# Reading antibody mutants against a nucleoside diphosphate kinase regulator

The target is the nucleoside diphosphate kinase regulator from Pseudomonadota: MNEIRRDLAPAITLGRADHTKLNALAMAGLERMPDLADRLLEELERAKVVADEKLPEGVVRMGSSITYVTNEGKEQTVTLVYPADADIEAGRVSVMTPIGTALVGLKAGQSITWRDRADRRHKLTVVSVLAPQVA

The starting binder is an antibody Fv: VH: EVQLVQSGAEVKKPGESLKISCKGSGYTFTKHDIGWVRQMPGKGLEWMGIIDPKNSKTRYSPSFQGQVTISADKSITTAYLQWSSLKASDTAMYYCARTAPLNIISYWGQGTLVTVSS VL: DIVMTQTPLSSPVTLGQPASISCRSSQSVVDFLEFTRLSWLQQRPGQPPRLLIYDELNRYSGVPDRFSGSGAGTDFTLKISRVEAEDVGVYYCMQMVSDPYTFGGGTKVEIK

Modelled complex:
Amino acid sequence: MNEIRRDLAPAITLGRADHTKLNALAMAGLERMPDLADRLLEELERAKVVADEKLPEGVVRMGSSITYVTNEGKEQTVTLVYPADADIEAGRVSVMTPIGTALVGLKAGQSITWRDRADRRHKLTVVSVLAPQVA
Amino acid sequence: EVQLVQSGAEVKKPGESLKISCKGSGYTFTKHDIGWVRQMPGKGLEWMGIIDPKNSKTRYSPSFQGQVTISADKSITTAYLQWSSLKASDTAMYYCARTAPLNIISYWGQGTLVTVSS
Amino acid sequence: DIVMTQTPLSSPVTLGQPASISCRSSQSVVDFLEFTRLSWLQQRPGQPPRLLIYDELNRYSGVPDRFSGSGAGTDFTLKISRVEAEDVGVYYCMQMVSDPYTFGGGTKVEIK
């Protein structure tokens, strides 16, 4: 049985601050959202953690605005936030959602694929990433 | 702020044509789909169809396919619902609604009451 | 078409007491991104519908925290922890996973 998971799961890179906060968030979510929390913890465990100032350009981080496209839908732009800051109308999407968990740590140009419960193949490609504080 | 402002109430006779409007403001019109919902007097909500204003691509509920036309004019940020020949059974409140990112219906117009009677 | 079945049809509630509304879908409302595309709407008398809960669990901006959503499989629940006078109206569940999008038949909440 296939669940949504990255079939071609690329390594993710995170800044130290985000990694620490996301770990705490995922641990706190184990009781309420065990499947999502487990997914996030798995990604965090295998993530490459770097100093915040060394995080490469174009890597999705907390607060990033991400434009992505799927083979099923049209282009979408969302801002990745912590749950308390979610506002779907403004496009602010919690990391504690399926799409939010999937996007964290990806980079522009990167694709992930998976099979849904009906065994259909899907692909998501990150088109662009805008950092939280772009001057 | 995001607003969907619909055209005013209509009183029509069977067989007449009608086009009602839904004007969006406070957002980029072409980035969000507009759906139409019917509510017959004292009844629940029925999905009629949806339009992507960027390319005018529509999808209709089977119950409404061939019964109405959904269109949009992006130059004036307005979506339309249109009948070529009204029936008494078209008497209802009609709402337009706008998608949020991730295909969630979040904003609703105030409604347009259409009354069709002899 | 996915059929959305709501119960009860009417829910008279004493002011300050909880209300619970059920919705069942005839098939899965989980999309290819694993979002559960189940929304709850409120329609106060004489007003358009407004979004309360999206994707099963998430309160929309500006919605009081006395409203909460939950679900298991194809069974979904909207709870109002302490009903206020302004909560009078009809509540609908809605799926947006498969065309045509469909609504439950509605549950009227009223103060007894």

The target site includes a helical patch at Ile88 and Glu89, a hydrophobic group formed by Val93, Pro98 and Ile99, and strands carrying Thr70, Trp114 and His122. Every structure and binding outcome here is computed, and none is measured. Numbering runs sequentially along each chain. Binder residues are marked VH or VL, and unmarked residues belong to the target.

## 1. VL F32W

Should VL F32W be considered a gain-of-binding mutant? No, it is predicted to lose binding relative to the start, which remains the working design. The mutation enlarges an aromatic ring in CDR-L1, but neither antibody is placed reliably on the target, so contacts cannot explain the loss.

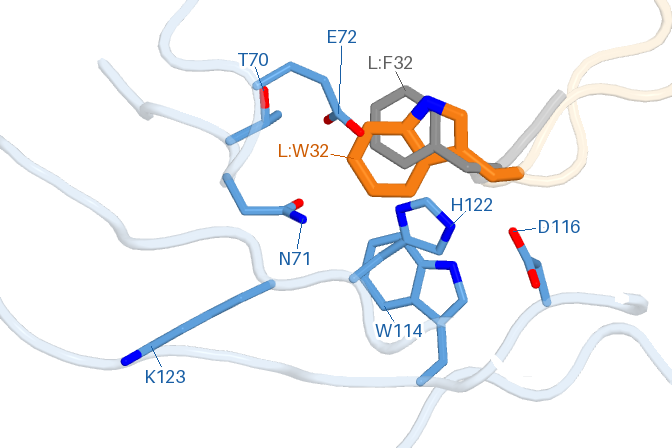
VL F32W is shown with the old side chain gray, the new one orange, and target residues including Thr70, Trp114 and His122 blue. These views use one predicted model apiece and draw its polar contacts as dashes; the description keeps to bonds found in a majority of the models.

## 2. VH L102W/S106K/Y107H

Is binding enhanced by VH L102W/S106K/Y107H? No, predicted binding is diminished. CDR-H3 takes on a bulky indole, a positive charge and a smaller ring together. With no trustworthy pose before or after, the cause stays open.

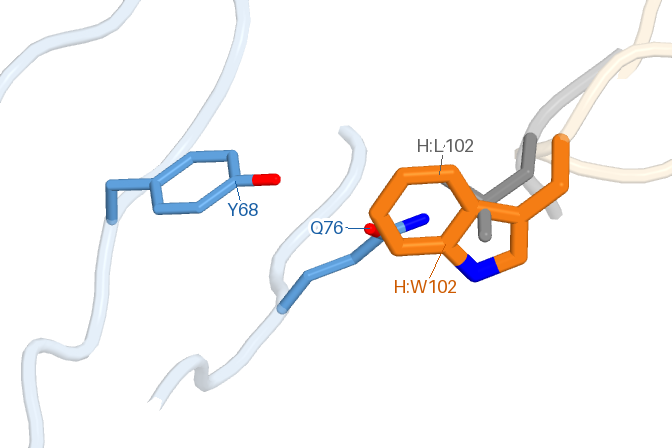
VH L102W appears with target Tyr68 and Gln76, the old binder overlaid on the new pose.

## 3. VH P101F/S106R/Y107R

What does VH P101F/S106R/Y107R mean for target engagement? Weaker engagement is predicted. CDR-H3 trades a rigid proline for an aromatic ring and acquires two arginines, but the docking is again too uncertain to interpret.

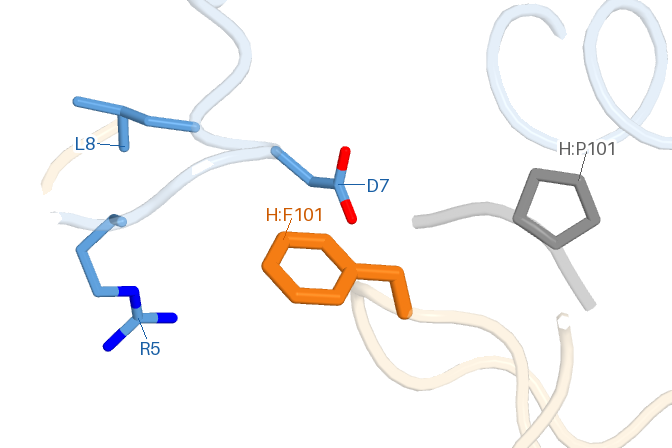
VH P101F appears with target Arg5, Asp7 and Leu8, the old binder overlaid on the new pose.

## 4. VH L102T and VL E34S/Y54F

Does VH L102T with VL E34S/Y54F count as a gain-of-binding mutant? No, it is modelled to lose binding, and the start is retained. The mutations shorten a hydrophobic CDR-H3 side chain, remove a CDR-L1 charge and delete a framework hydroxyl. No dependable pose shows which matters.

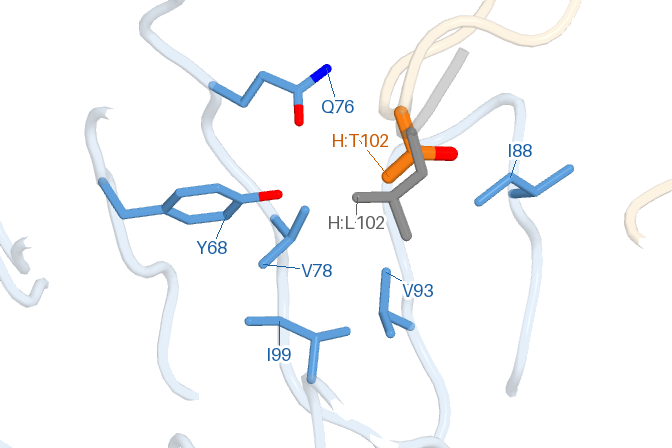
VH L102T is shown with target residues including Val78, Ile88, Val93 and Ile99.

## 5. VH R98K

Is binding enhanced by VH R98K? Yes, predicted binding is greatly enhanced, and this mutant becomes the working design. The antibody now adopts a well-defined pose, with VH Lys98, at the base of CDR-H3, forming a salt bridge to Glu89. Arginine is also positive, so the advantage may lie in how lysine's smaller charged tip fits.

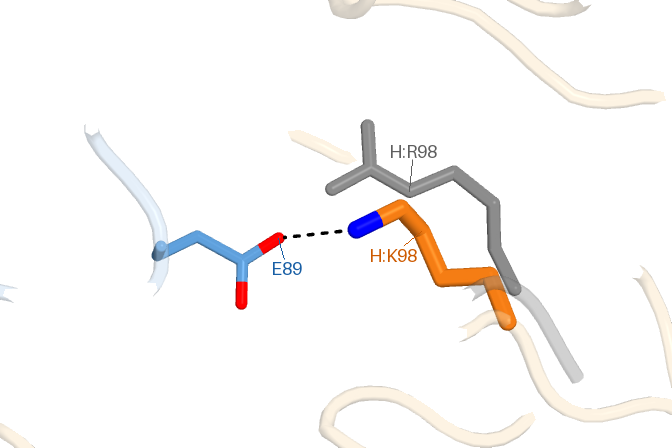
VH R98K is shown with target Glu89.

## 6. VL Y60W

How does VL Y60W affect engagement? Far weaker engagement is expected, so the mutation is dropped. VL Tyr60 in CDR-L2 rests against Ile88 and hydrogen bonds to Glu89, whereas the mutant has no reliable pose. Tryptophan is larger and lacks the hydroxyl, so it probably cannot serve both roles.

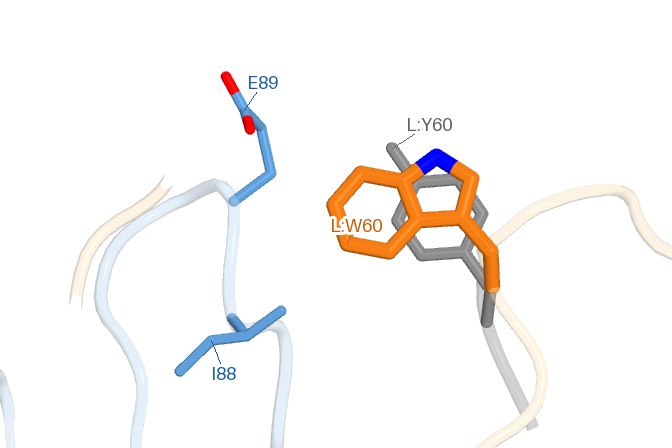
VL Y60W is shown with target Ile88 and Glu89.

## 7. VH I104V and VL F35Y/Y60W

Should VH I104V with VL F35Y/Y60W be considered a gain in binding? No, a large loss is predicted. Shortening VH Ile104 in CDR-H3 leaves it only grazing Ile88. VL Trp60 lies against Ile88 and Glu89 but lacks the tyrosine's hydrogen bond.

In CDR-L1, VL Tyr35 keeps the packing on Thr97, Pro98 and Ile99 and adds hydrogen bonds to Thr97 and the Ile99 backbone, while VH Tyr107 reaches Glu89. The losses seem to outweigh these additions, and VL Y60W is already damaging alone.

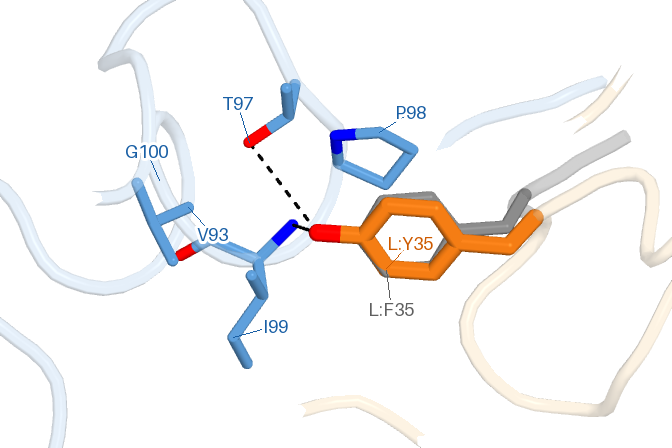
VL F35Y is shown with target residues including Thr97, Pro98 and Ile99.

## 8. VL Y54E

Is binding enhanced by VL Y54E? No, computed binding is sharply diminished. The framework residue VL Tyr54 leans on Ile88, and with glutamate there the pose becomes uncertain. A carboxylate is likely a poor replacement for a ring beside this hydrophobic side chain.

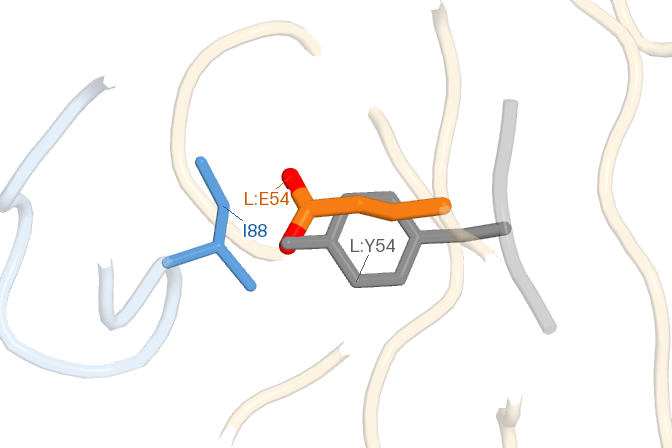
VL Y54E is shown with target Ile88.

## 9. VH I104W

What is the consequence of VH I104W for engagement? It is predicted to be much weaker. Tryptophan still meets Ile88, as isoleucine does, but VH Leu102 loses touch with Ile88 and VL Phe35 with Thr97. The extra bulk may push neighbouring parts of the interface apart.

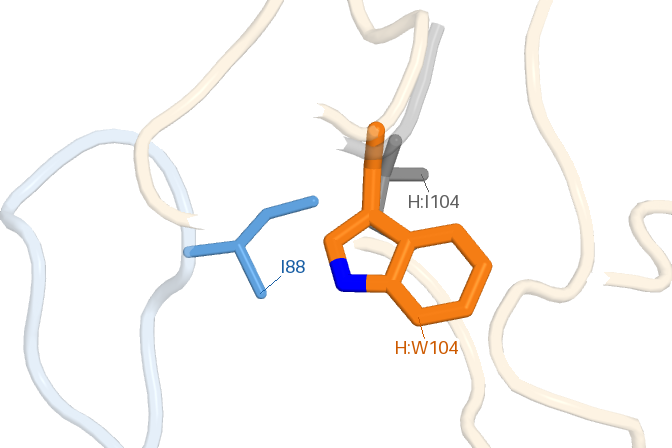
VH I104W is shown with target Ile88.

## 10. VL V30Y

Is VL V30Y a gain-of-binding mutant? Yes, it gains predicted binding and becomes the working design. In CDR-L1, VL Tyr30 keeps valine's contact with Arg117 and also reaches Asn2. VL Glu34 adds a salt bridge to Arg117 and a backbone hydrogen bond to Asn2, which also bonds to VL Thr36. The larger side chain may help settle the loop against the target's N-terminus.

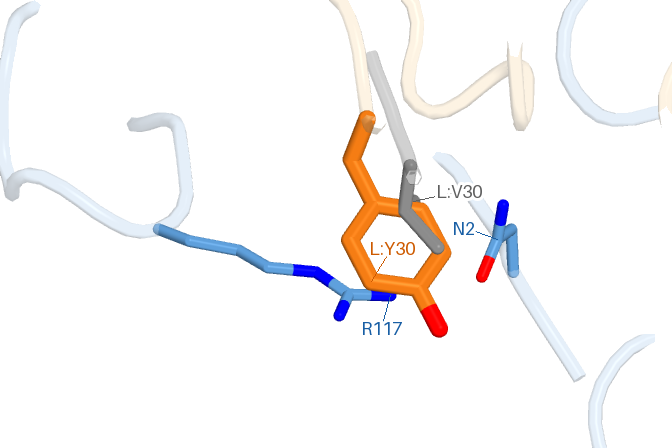
VL V30Y is shown with target Asn2 and Arg117.

## 11. VL F32M/F35M/L57W

Is binding enhanced by VL F32M/F35M/L57W? No, modelled binding is essentially unaltered, and the working design stays. VL Met32 retains the packing on Thr70, Glu72 and His122 and the backbone hydrogen bond to Trp114, but no longer packs against that tryptophan. VL Met35 still covers Thr97, Pro98 and Ile99.

In CDR-L2, VL position 57 switches from Met1 to Met33. VL Leu33 gains contact with Ile99, while VL Glu34 loses its bond to Asn2. Flexible methionines appear to replace much of the aromatic packing.

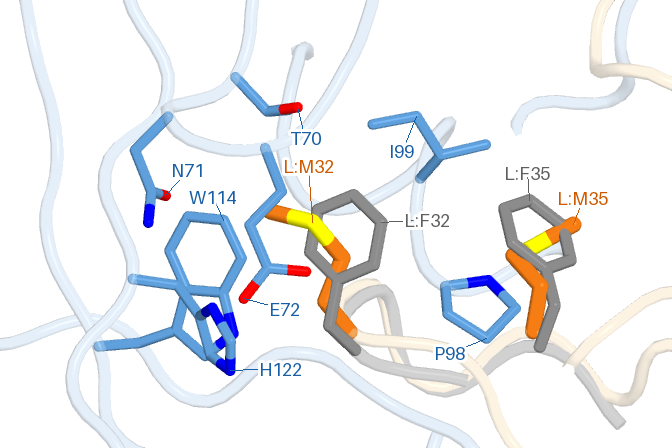
VL F32M/F35M is shown with target residues including Thr70, Pro98, Ile99 and Trp114.

## 12. VH P101I and VL Y30V/F32W

What does VH P101I with VL Y30V/F32W do to engagement? Stronger engagement is predicted, and all three mutations enter the working design. Where VH Pro101 touches only Gly91, isoleucine also reaches Ile88 and Val93. The restored VL Val30 meets Ile4 instead of Asn2 and Arg117. VL Trp32 keeps Thr70, Trp114 and His122 but gives up Glu72 and the backbone bond to Trp114.

Elsewhere, VH Leu102 leaves Val78 and Ile88 for Ile99, and VH Val2 leaves Glu89. VL Ser28 gains a hydrogen bond to Arg117, and VL Glu34 a salt bridge to Arg39. Broader hydrophobic packing by VH Ile101 is a plausible contributor, but no mutant isolates it.

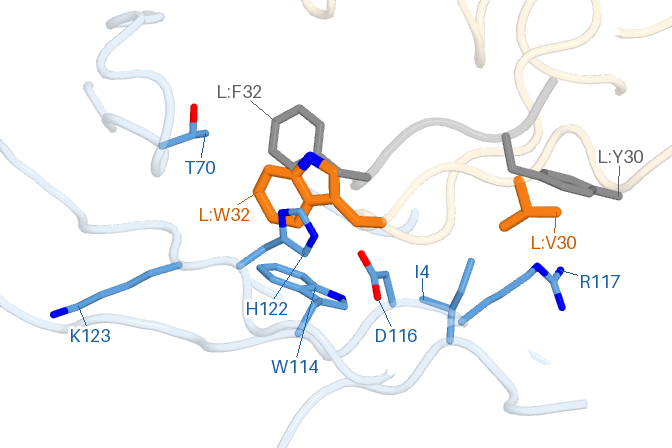
VL Y30V/F32W is shown with target residues including Ile4, Trp114, Arg117 and His122.

## 13. VL F35S

Should VL F35S be considered a gain-of-binding mutant? Yes, it is computed to gain binding and is carried forward. VL Phe35 covers Thr97, Pro98 and Ile99, whereas serine merely brushes Pro98. VL Leu33 now meets Ile99, although VL Glu34 leaves Pro98 and VH Leu102 loses a backbone hydrogen bond to Gln76. Removing the ring may ease crowding, but the contacts do not clearly explain the gain.

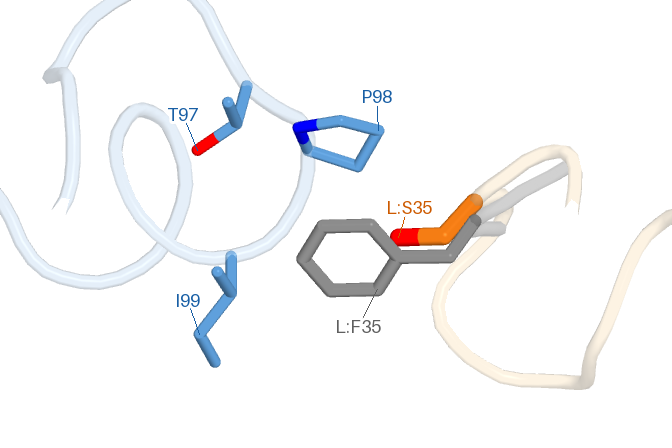
VL F35S is shown with target Thr97, Pro98 and Ile99.

## 14. VL W32Y

Is binding enhanced by VL W32Y? No, predicted binding is about the same, so tryptophan stays. Tyrosine preserves the packing, reaches Glu72, and adds a hydrogen bond to Thr70 and a backbone bond to Trp114. VL Val30 shifts from Ile4 to Arg117, and VL Glu34 meets Asn2 and Glu3. However, VL Ser28 loses its bond to Arg117 and VL Leu33 leaves Ile99, so the changes may cancel.

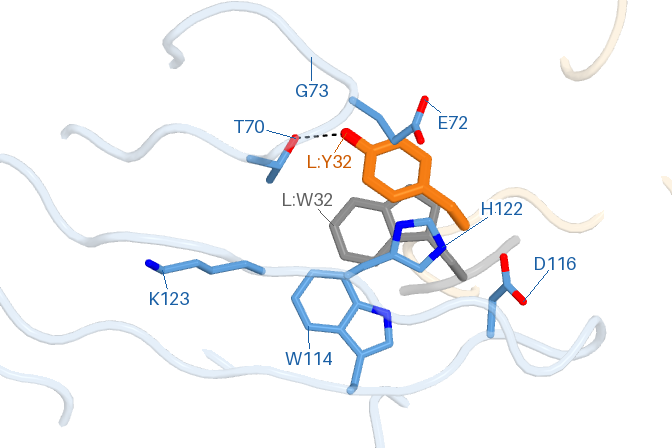
VL W32Y is shown with target residues including Thr70, Glu72, Trp114 and His122.

## 15. VH K98D and VL Y54A/S61P

How does VH K98D with VL Y54A/S61P affect engagement? Far weaker engagement is predicted, and the mutant is set aside. No reliable pose remains. Aspartate reverses the charge that pairs with Glu89, alanine removes a ring from Ile88, and proline constrains CDR-L2 where serine skims Asp87. Repulsion and lost packing are likely causes, though their shares cannot be separated.

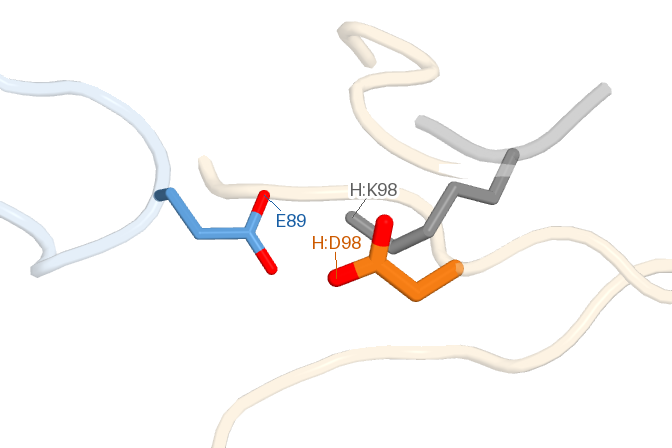
VH K98D is shown with target Glu89.

## What does this target want from a binder?

The best design overall is mutant 13, which carries VH R98K/P101I and VL F32W/F35S and is predicted to bind far better than the start: VH: EVQLVQSGAEVKKPGESLKISCKGSGYTFTKHDIGWVRQMPGKGLEWMGIIDPKNSKTRYSPSFQGQVTISADKSITTAYLQWSSLKASDTAMYYCAKTAILNIISYWGQGTLVTVSS VL: DIVMTQTPLSSPVTLGQPASISCRSSQSVVDWLESTRLSWLQQRPGQPPRLLIYDELNRYSGVPDRFSGSGAGTDFTLKISRVEAEDVGVYYCMQMVSDPYTFGGGTKVEIK

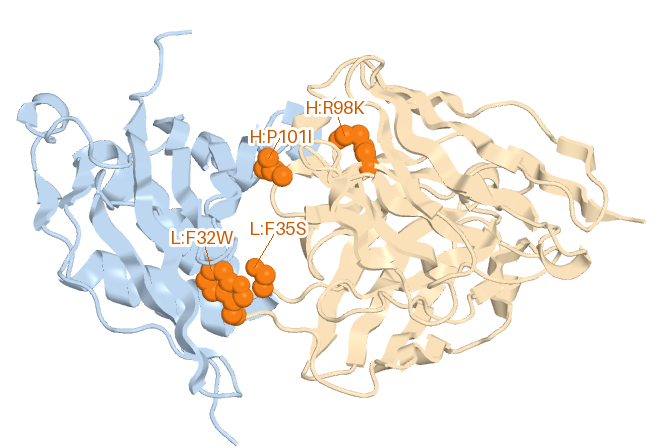
The final complex shows the target in pale blue, the binder in pale orange, and side chains that differ from the start as orange spheres.

The predictions favor a close fit around Ile88 and Glu89. Lysine at VH 98 pairs with Glu89, supported by hydrogen bonds from VH Ser106 and VL Tyr60. Ile88 is surrounded by aliphatic VH Ala100, VH Ile101 and VH Ile104 and by the rings of VL Tyr54 and VL Tyr60.

CDR-L1 appears more tolerant. Tryptophan and tyrosine at VL 32 perform similarly against Thr70, Trp114 and His122, although tryptophan alone sets the starting design back. Small serine is preferred to phenylalanine at VL 35, despite touching less of the target.

The predictions argue against acidic residues at VL 54 and probably VH 98, and against tryptophan at VH 104 or VL 60. They favor preserving the packing on Ile88 and the polar partners of Glu89 over adding contacts elsewhere at their expense.